# A nanobody against a DsrE family protein

The site considered here, on a DsrE family protein from Actinomycetota, poses a mixed chemical problem. Nonpolar side chains from a helix and neighboring strands lie among charged residues and backbone amides. A binder must cover the greasy surface without leaving polar groups buried and unpaired.

Target sequence: MNTVILTARDPLRAGDGPHAGRAARDLAVEGHEVVLVLLEDAVVLARAGHRDAVVLEEALHAGVQVLAEEDALERRAVPRVGEGVKTTGMSEVVDLLFGWSARQAWL

Starting nanobody (VHH): QVQLQESGGGLVQPGGSLRLSCAASGSTSSILYMGWYRQAPGKQRELVAAILPEGITYYADSVKGRFTISRDNAKNTVYLQMNSLKPEDTAVYYCTARPQLSEGDYWGQGTQVTVSS

All structures and effects on binding are estimates from a predictive model, and none has been measured. Residues are numbered sequentially along each chain, not by an antibody scheme.

Initially, the binder's CDR1 residue Tyr33 meets the target's Leu97, Phe98 and Gln104. CDR2 reaches from target Trp106 to the helix bearing Met90, Ser91 and Val94, while CDR3 hydrogen-bonds to target Gln104 and nearby backbone. Each round makes one or more replacements in the working design, the best so far, and is compared with it.

## Round 1: S102T

In this binder, S102T is not predicted to alter binding. The CDR3 serine only grazes the target's Ala102 and Gln104, and threonine grazes Ala102 alone. The added methyl group apparently finds little to cover, and the working design is unchanged.

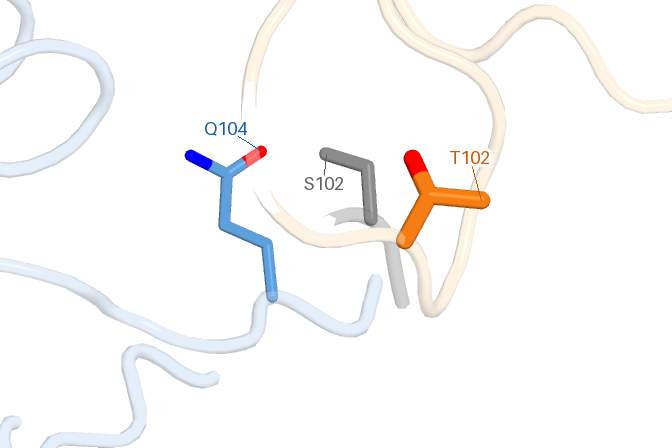
Binder replacement S102T near target Gln104, with the old side chain gray, the new one orange and target residues blue. Here and below, any dashes link polar atoms that lie close in one sampled model; the description keeps to bonds found in a majority of the models.

## Round 2: L32H

The L32H variant is thought to be about as able to bind the target. In CDR1, leucine's faint contact with target Gln104 gives way to histidine's faint contact with Trp106, and binder Glu54 comes away from that tryptophan. Position 32 seems to contribute little in this pose, and leucine stays.

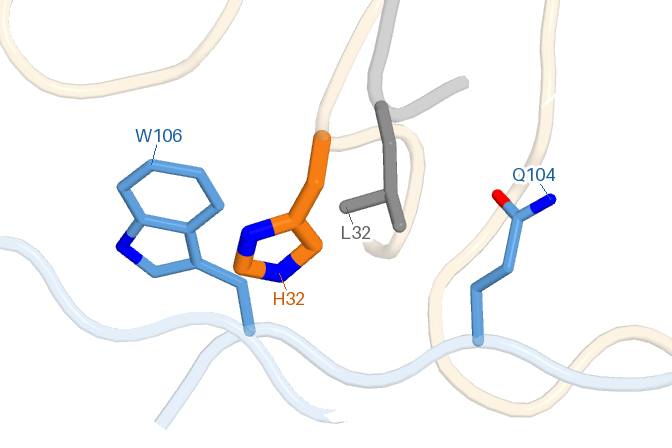
Binder replacement L32H with target Gln104 and Trp106.

## Round 3: L52P

With L52P, the binder is predicted to bind far more weakly than the working design. Leu52 in CDR2 rests against target Leu97, whereas the proline variant cannot be placed reliably on the target. Proline shortens the side chain and restricts the backbone, and either change could disturb the loop. The replacement is dropped.

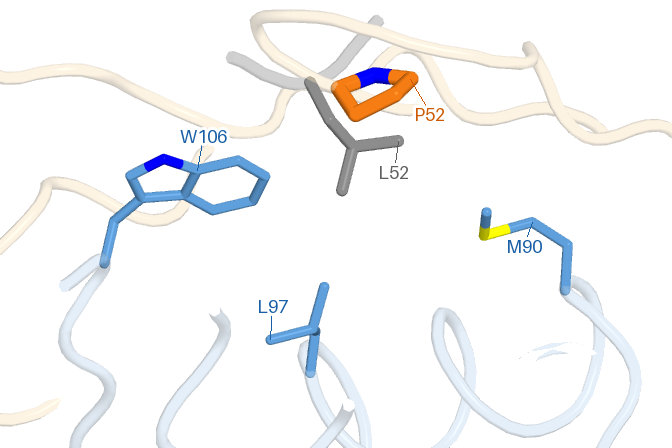
Binder replacement L52P with target Met90, Leu97 and Trp106.

## Round 4: M34V

Under M34V, modelled affinity for the target goes up. Met34, at the end of CDR1, has no persistent target contact, and valine merely brushes target Phe98. The new interactions arise in CDR3, where binder Arg98 hydrogen-bonds to the backbone of target Ala102 and binder Glu103 meets target Arg103.

Position 34 usually faces the nanobody core, so the smaller, branched residue may act by adjusting how the loops sit. M34V enters the working design.

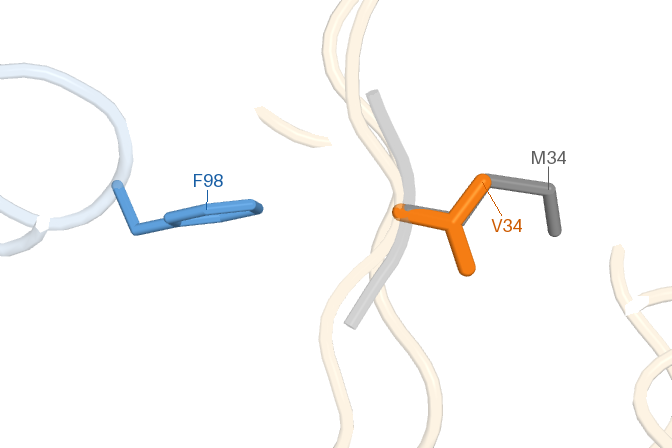
Binder replacement M34V with target Phe98.

## Round 5: I56T

I56T is expected to reduce binding sharply. Ile56 in CDR2 lies against the target's Glu40 and Trp106, and with threonine no dependable complex emerges. Both residues branch at the β-carbon, so the likelier cause is the exchange of hydrocarbon for a hydroxyl beside the indole ring. Isoleucine is retained.

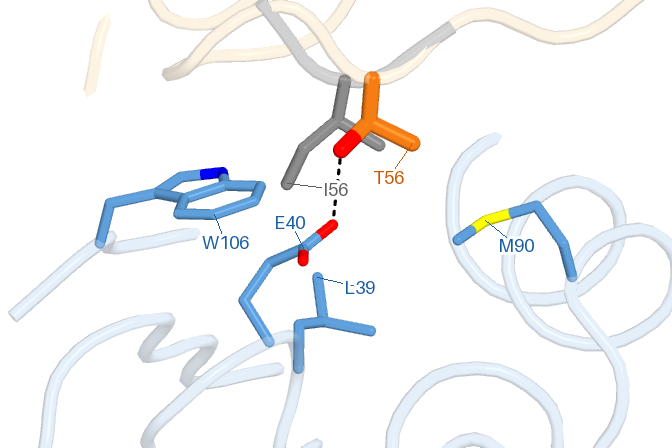
Binder replacement I56T with target Leu39, Glu40, Met90 and Trp106.

## Round 6: Q100Y

Q100Y is thought to leave the binder less able to bind. The CDR3 glutamine lightly touches target Gln104, Ala105 and Trp106, while tyrosine reaches only Gln104. Binder Tyr33 gains hydrogen bonds to target Leu97 and Gln104 but leaves Trp106.

The backbone pairing of binder Leu101 with target Gln104 also disappears, as does the bond from binder Arg98 to target Ala102. The bulky ring plausibly shifts CDR3 away from the target strand, and it is not kept.

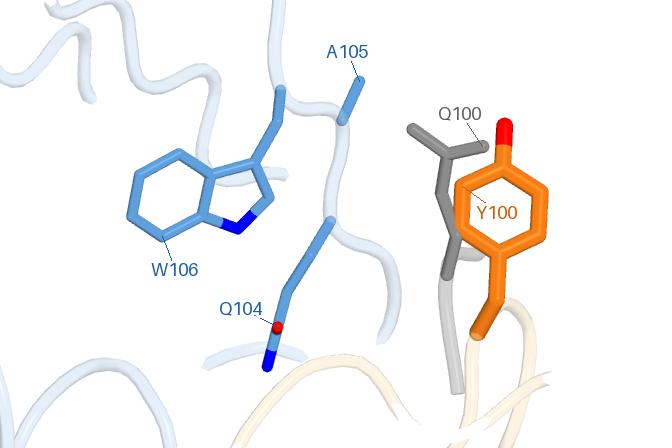
Binder replacement Q100Y with target Gln104, Ala105 and Trp106.

## Round 7: D105Q

The D105Q variant is predicted to bind more strongly than the working design. Both side chains at this CDR3 position only skim target Phe98. Elsewhere, binder Tyr33, Ile56 and Arg98 gain contact with target Leu6, Leu39 and Phe98, respectively, although binder Glu103 parts from target Arg103.

Removing a negative charge beside the phenyl ring may let the surrounding interface close more tightly. D105Q is carried forward with M34V.

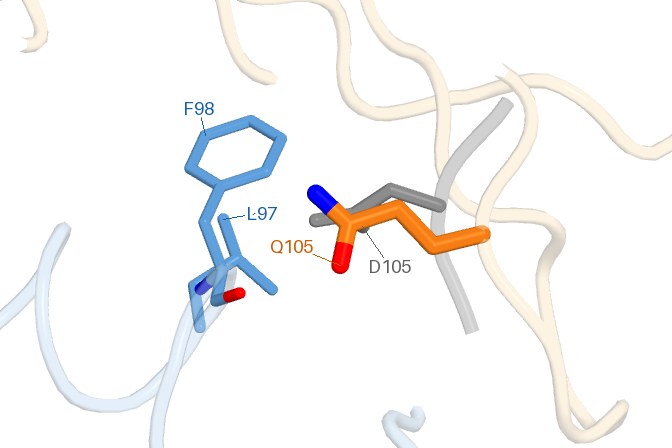
Binder replacement D105Q with target Leu97 and Phe98.

## Round 8: P99L

Under P99L, computed affinity falls steeply. The backbone of Pro99 in CDR3 accepts a hydrogen bond from target Gln104, but leucine holds no lasting contact. Binder Tyr33 loses target Leu6 and Trp106, and new interactions, including a bond from binder Tyr37 to target Asp95, do not compensate. Proline's ring probably holds the loop in a shape suited to the target strand, and it stays.

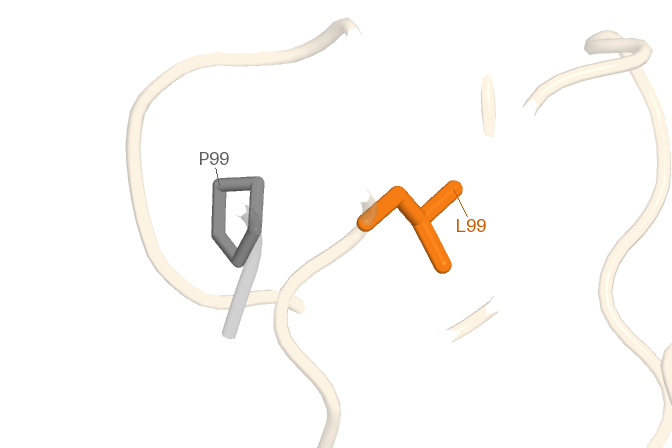
Binder replacement P99L, with the old binder laid onto the new pose and no target residue close enough to draw.

## Round 9: Y33I

In this binder, Y33I reduces predicted binding. Tyrosine spans the target's Leu6, Leu97, Phe98, Gln104 and Trp106 and hydrogen-bonds to the Trp106 backbone. Isoleucine keeps only Leu97 and Phe98.

Binder Ala50 and Ile56 gain contact with the target helix, but binder Glu54 and Ile56 leave Trp106, and binder Arg98 loses its bond to target Gln104. In this background, the shorter side chain seems to leave the strand side poorly covered. The working design keeps tyrosine.

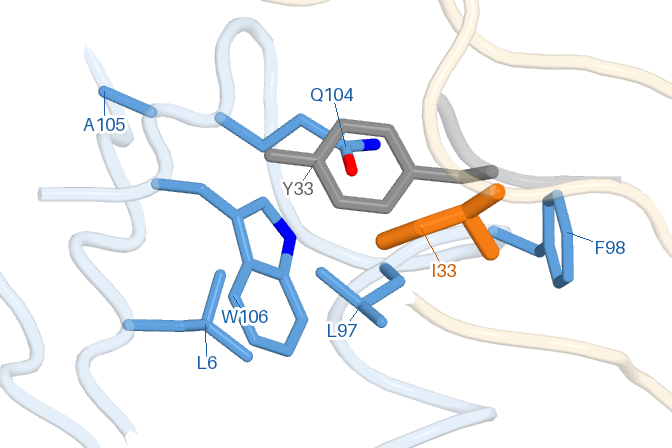
Binder replacement Y33I with target Leu6, Leu97, Phe98, Gln104, Ala105 and Trp106.

## Round 10: L52K

The L52K variant is thought to be far less able to bind. The binder's leucine now contacts both Leu97 and Trp106 of the target, and lysine yields no credible docking arrangement. Burying a charge between these residues would be costly. Together with the proline result, this suggests a need for leucine-like nonpolar bulk, and Leu52 remains.

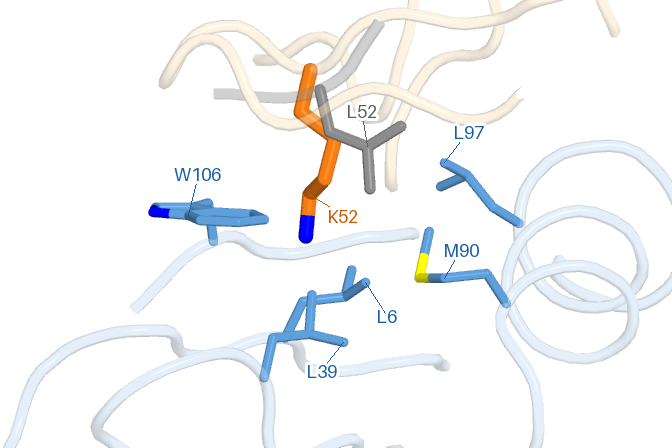
Binder replacement L52K, laid onto the earlier design's pose, with target Leu6, Leu39, Met90, Leu97 and Trp106.

## Round 11: Y33I+L101Y

With Y33I+L101Y, the binder is predicted to bind more strongly than the working design. Ile33 sits against the target's helical Val94, Leu97 and Phe98. Binder Leu32 takes up target Gln104, Ala105 and Trp106, covering some of the surface that Tyr33 vacates, while binder Leu52 loses target Leu97. In CDR3, Tyr101 preserves leucine's backbone pairing with target Gln104 and its contact with Ala105.

Since Y33I alone is unfavorable in the same background, L101Y makes the difference once isoleucine is present, although its own contacts do not show why. It is not tested alone, so its effect beside Tyr33 is unknown. Both replacements join the working design.

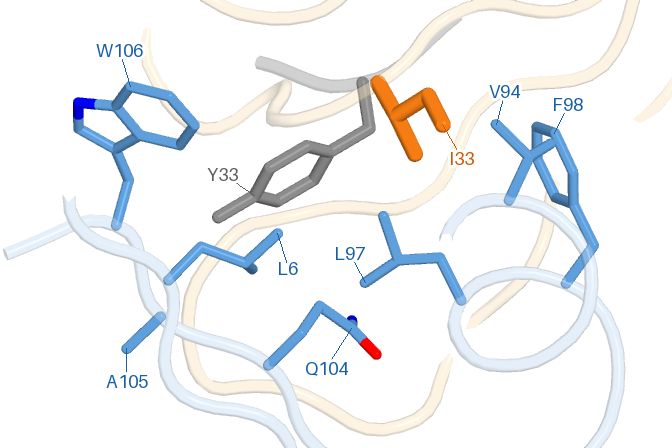
Binder replacement Y33I with target Leu6, Val94, Leu97, Phe98, Gln104, Ala105 and Trp106.

## Round 12: I33L+T57D

Under I33L+T57D, modelled affinity drops markedly. Leu33 keeps target Leu97 and Phe98 but misses Val94, which binder Ala50 also loses. In CDR2, Asp57 lacks threonine's slight contact with target Met90. Binder Leu32 leaves target Ala105, despite new hydrogen bonds elsewhere. Altered branching at position 33, the new charge at 57, or both could be responsible, and neither replacement is kept.

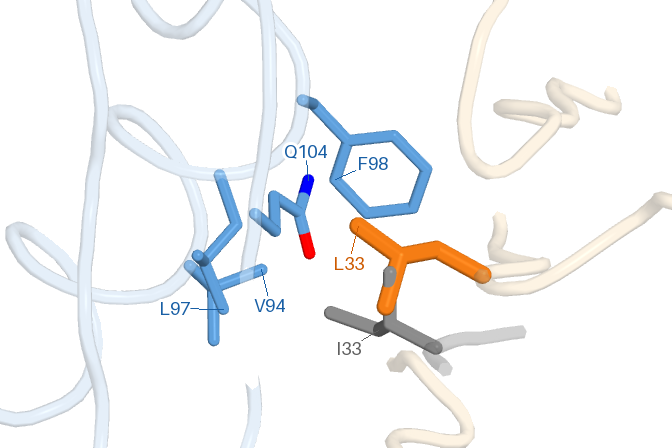
Binder replacement I33L with target Val94, Leu97, Phe98 and Gln104.

## Round 13: L32N+E54G

L32N+E54G is expected to reduce binding greatly. Binder Leu32 covers target Leu6, Gln104, Ala105 and Trp106, whereas asparagine offers only a hydrogen bond to Gln104. Glycine in CDR2 gives up the contact of Glu54 with target Trp106. Both replacements strip cover from the tryptophan, which may explain the decline, but their shares cannot be separated. The pair is discarded.

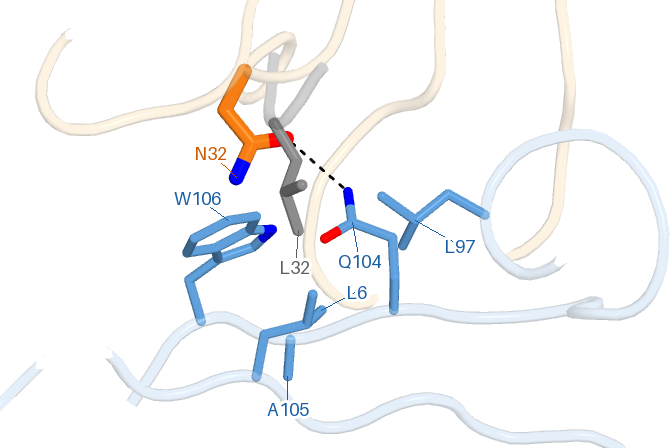
Binder replacement L32N with target Leu6, Leu97, Gln104, Ala105 and Trp106.

## Round 14: Y101I

Y101I is thought to leave the binder much less able to bind. Tyrosine's backbone pairing with target Gln104 and contact with Ala105 vanish, and isoleucine merely grazes target Arg103. Binder Leu32 also withdraws from target Ala105 and Trp106.

Leucine and tyrosine both support the pairing, so an aromatic ring is not required for it. Isoleucine's β-branch may instead crowd this part of the loop. Tyr101 stays.

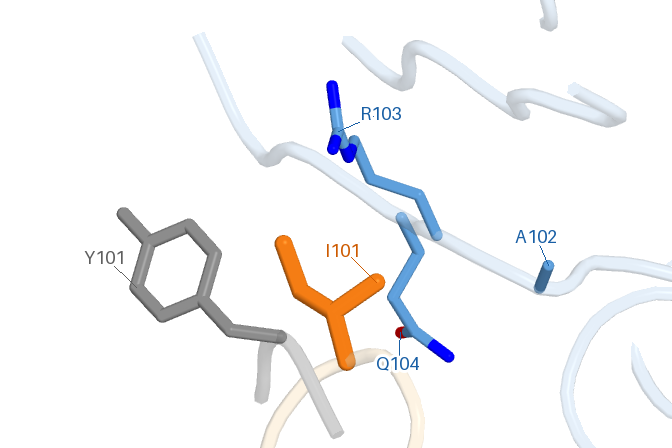
Binder replacement Y101I, with the old binder laid onto the new pose, beside target Ala102, Arg103 and Gln104.

## Round 15: L32Q

The L32Q variant is predicted to bind far more weakly than the working design. Leucine's broad contact with the target strands shrinks to a glancing touch on Trp106. Binder Ile33 loses target Val94, and binder Ser102 loses its backbone bond to target Gln104.

Histidine is tolerated here in round 2, when Tyr33 is present and position 32 is peripheral. Beside Ile33, the position appears to need a nonpolar side chain, and leucine is retained.

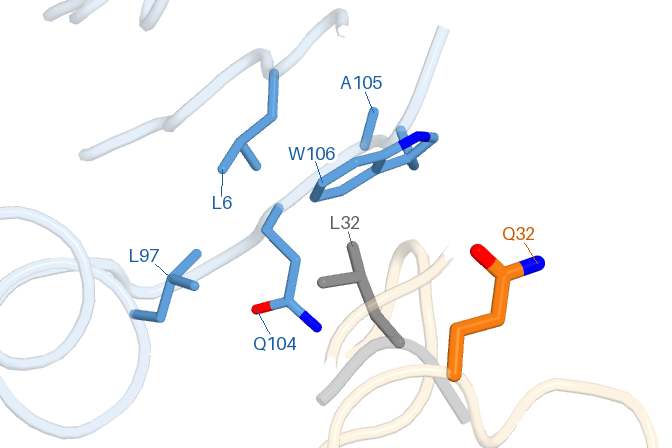
Binder replacement L32Q with target Leu6, Leu97, Gln104, Ala105 and Trp106.

## Round 16: T57I

Under T57I, computed affinity goes down substantially. Threonine has only marginal contact with target Met90, and isoleucine has none that persists. Farther away, binder Leu32 loses target Gln104 and Ala105, and binder Ile33 loses target Val94.

The local contacts do not explain so large an effect. As the variant containing Asp57 also fares poorly, threonine may help shape CDR2, and it is kept.

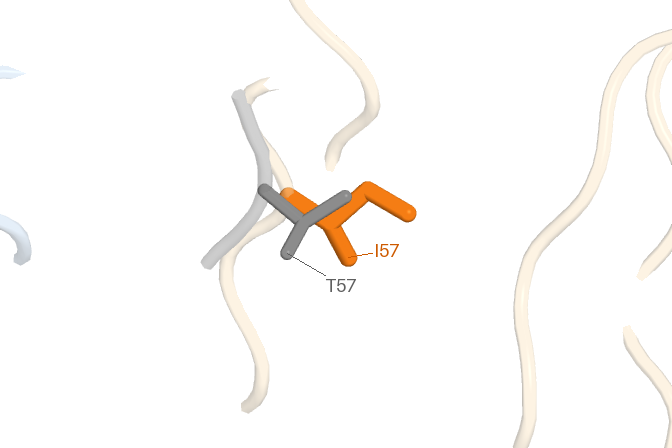
Binder replacement T57I, with no target residue close enough to draw.

## Round 17: G35E+Y58R

In this binder, G35E+Y58R severely reduces predicted binding. Gly35, following the CDR1 loop, lies just within reach of target Phe98, and Tyr58 in CDR2 covers target Met90, Ser91 and Val94. The variant has no trustworthy bound position. Glutamate could crowd the phenylalanine, and arginine could cover the helix less well than a ring. Neither is tested separately, and neither is adopted.

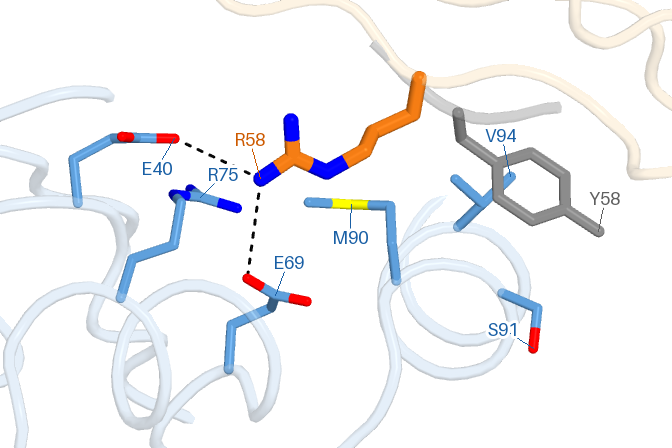
Binder replacement Y58R with target Glu40, Glu69, Arg75, Met90, Ser91 and Val94.

## Round 18: S102R

The S102R variant is thought to bind about as well as the working design. Serine and arginine make the same backbone hydrogen bond to target Gln104. As with threonine earlier, the side chain seems to matter little, and serine stays.

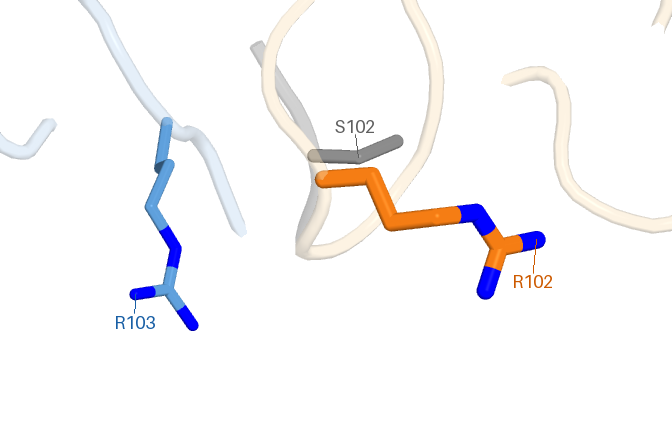
Binder replacement S102R with target Arg103.

## The resulting design and its site

The best design comes from round 11 and carries Y33I+M34V+L101Y+D105Q. It is predicted to bind far better than the starting nanobody, with a confidently modelled interface.

Final sequence: QVQLQESGGGLVQPGGSLRLSCAASGSTSSILIVGWYRQAPGKQRELVAAILPEGITYYADSVKGRFTISRDNAKNTVYLQMNSLKPEDTAVYYCTARPQYSEGQYWGQGTQVTVSS

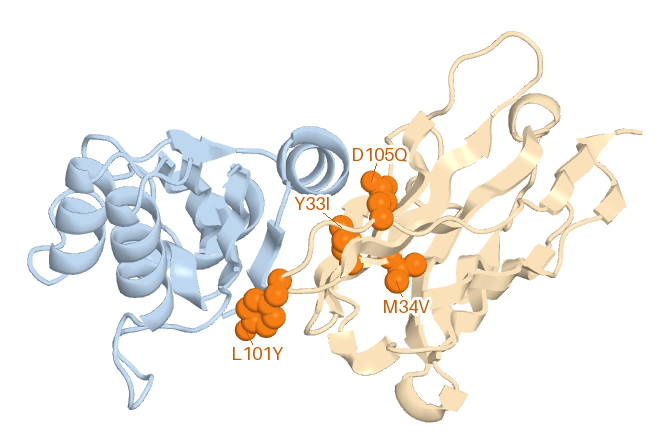
The whole final complex, with the target pale blue, the binder pale orange and side chains that differ from the start as orange spheres.

The predictions favor continuous nonpolar cover from the target's helix to its Trp106. On the helix, binder Ile33 meets Val94, Leu97 and Phe98, and binder Tyr58 covers Met90, Ser91 and Val94, supported by framework Tyr37 and Leu47. Around the tryptophan, the preference is for aliphatic bulk at binder positions 32, 52 and 56. Ile33 is favored only in combination with Tyr101, where Leu32 takes over the strand contacts.

Along the target's Ala102 to Trp106, the predictions favor a CDR3 shaped for hydrogen bonding. Binder Arg98 reaches target Gln104 and nearby backbone, while the main chain of binder Pro99, Tyr101 and Ser102 engages Gln104. Binder Gln100 bonds to the Trp106 backbone, and binder Glu103 forms a salt bridge with target Arg103. Position 102 accepts varied side chains. Val34, Thr57 and neutral Gln105 are preferred despite little direct contact.

The changes to avoid, on these predictions, are proline or lysine at binder position 52, threonine at 56, and a polar residue at 32 once Ile33 is present. Also disfavored are replacing Pro99 with leucine, adding a ring at 100, and placing isoleucine at 57 or 101.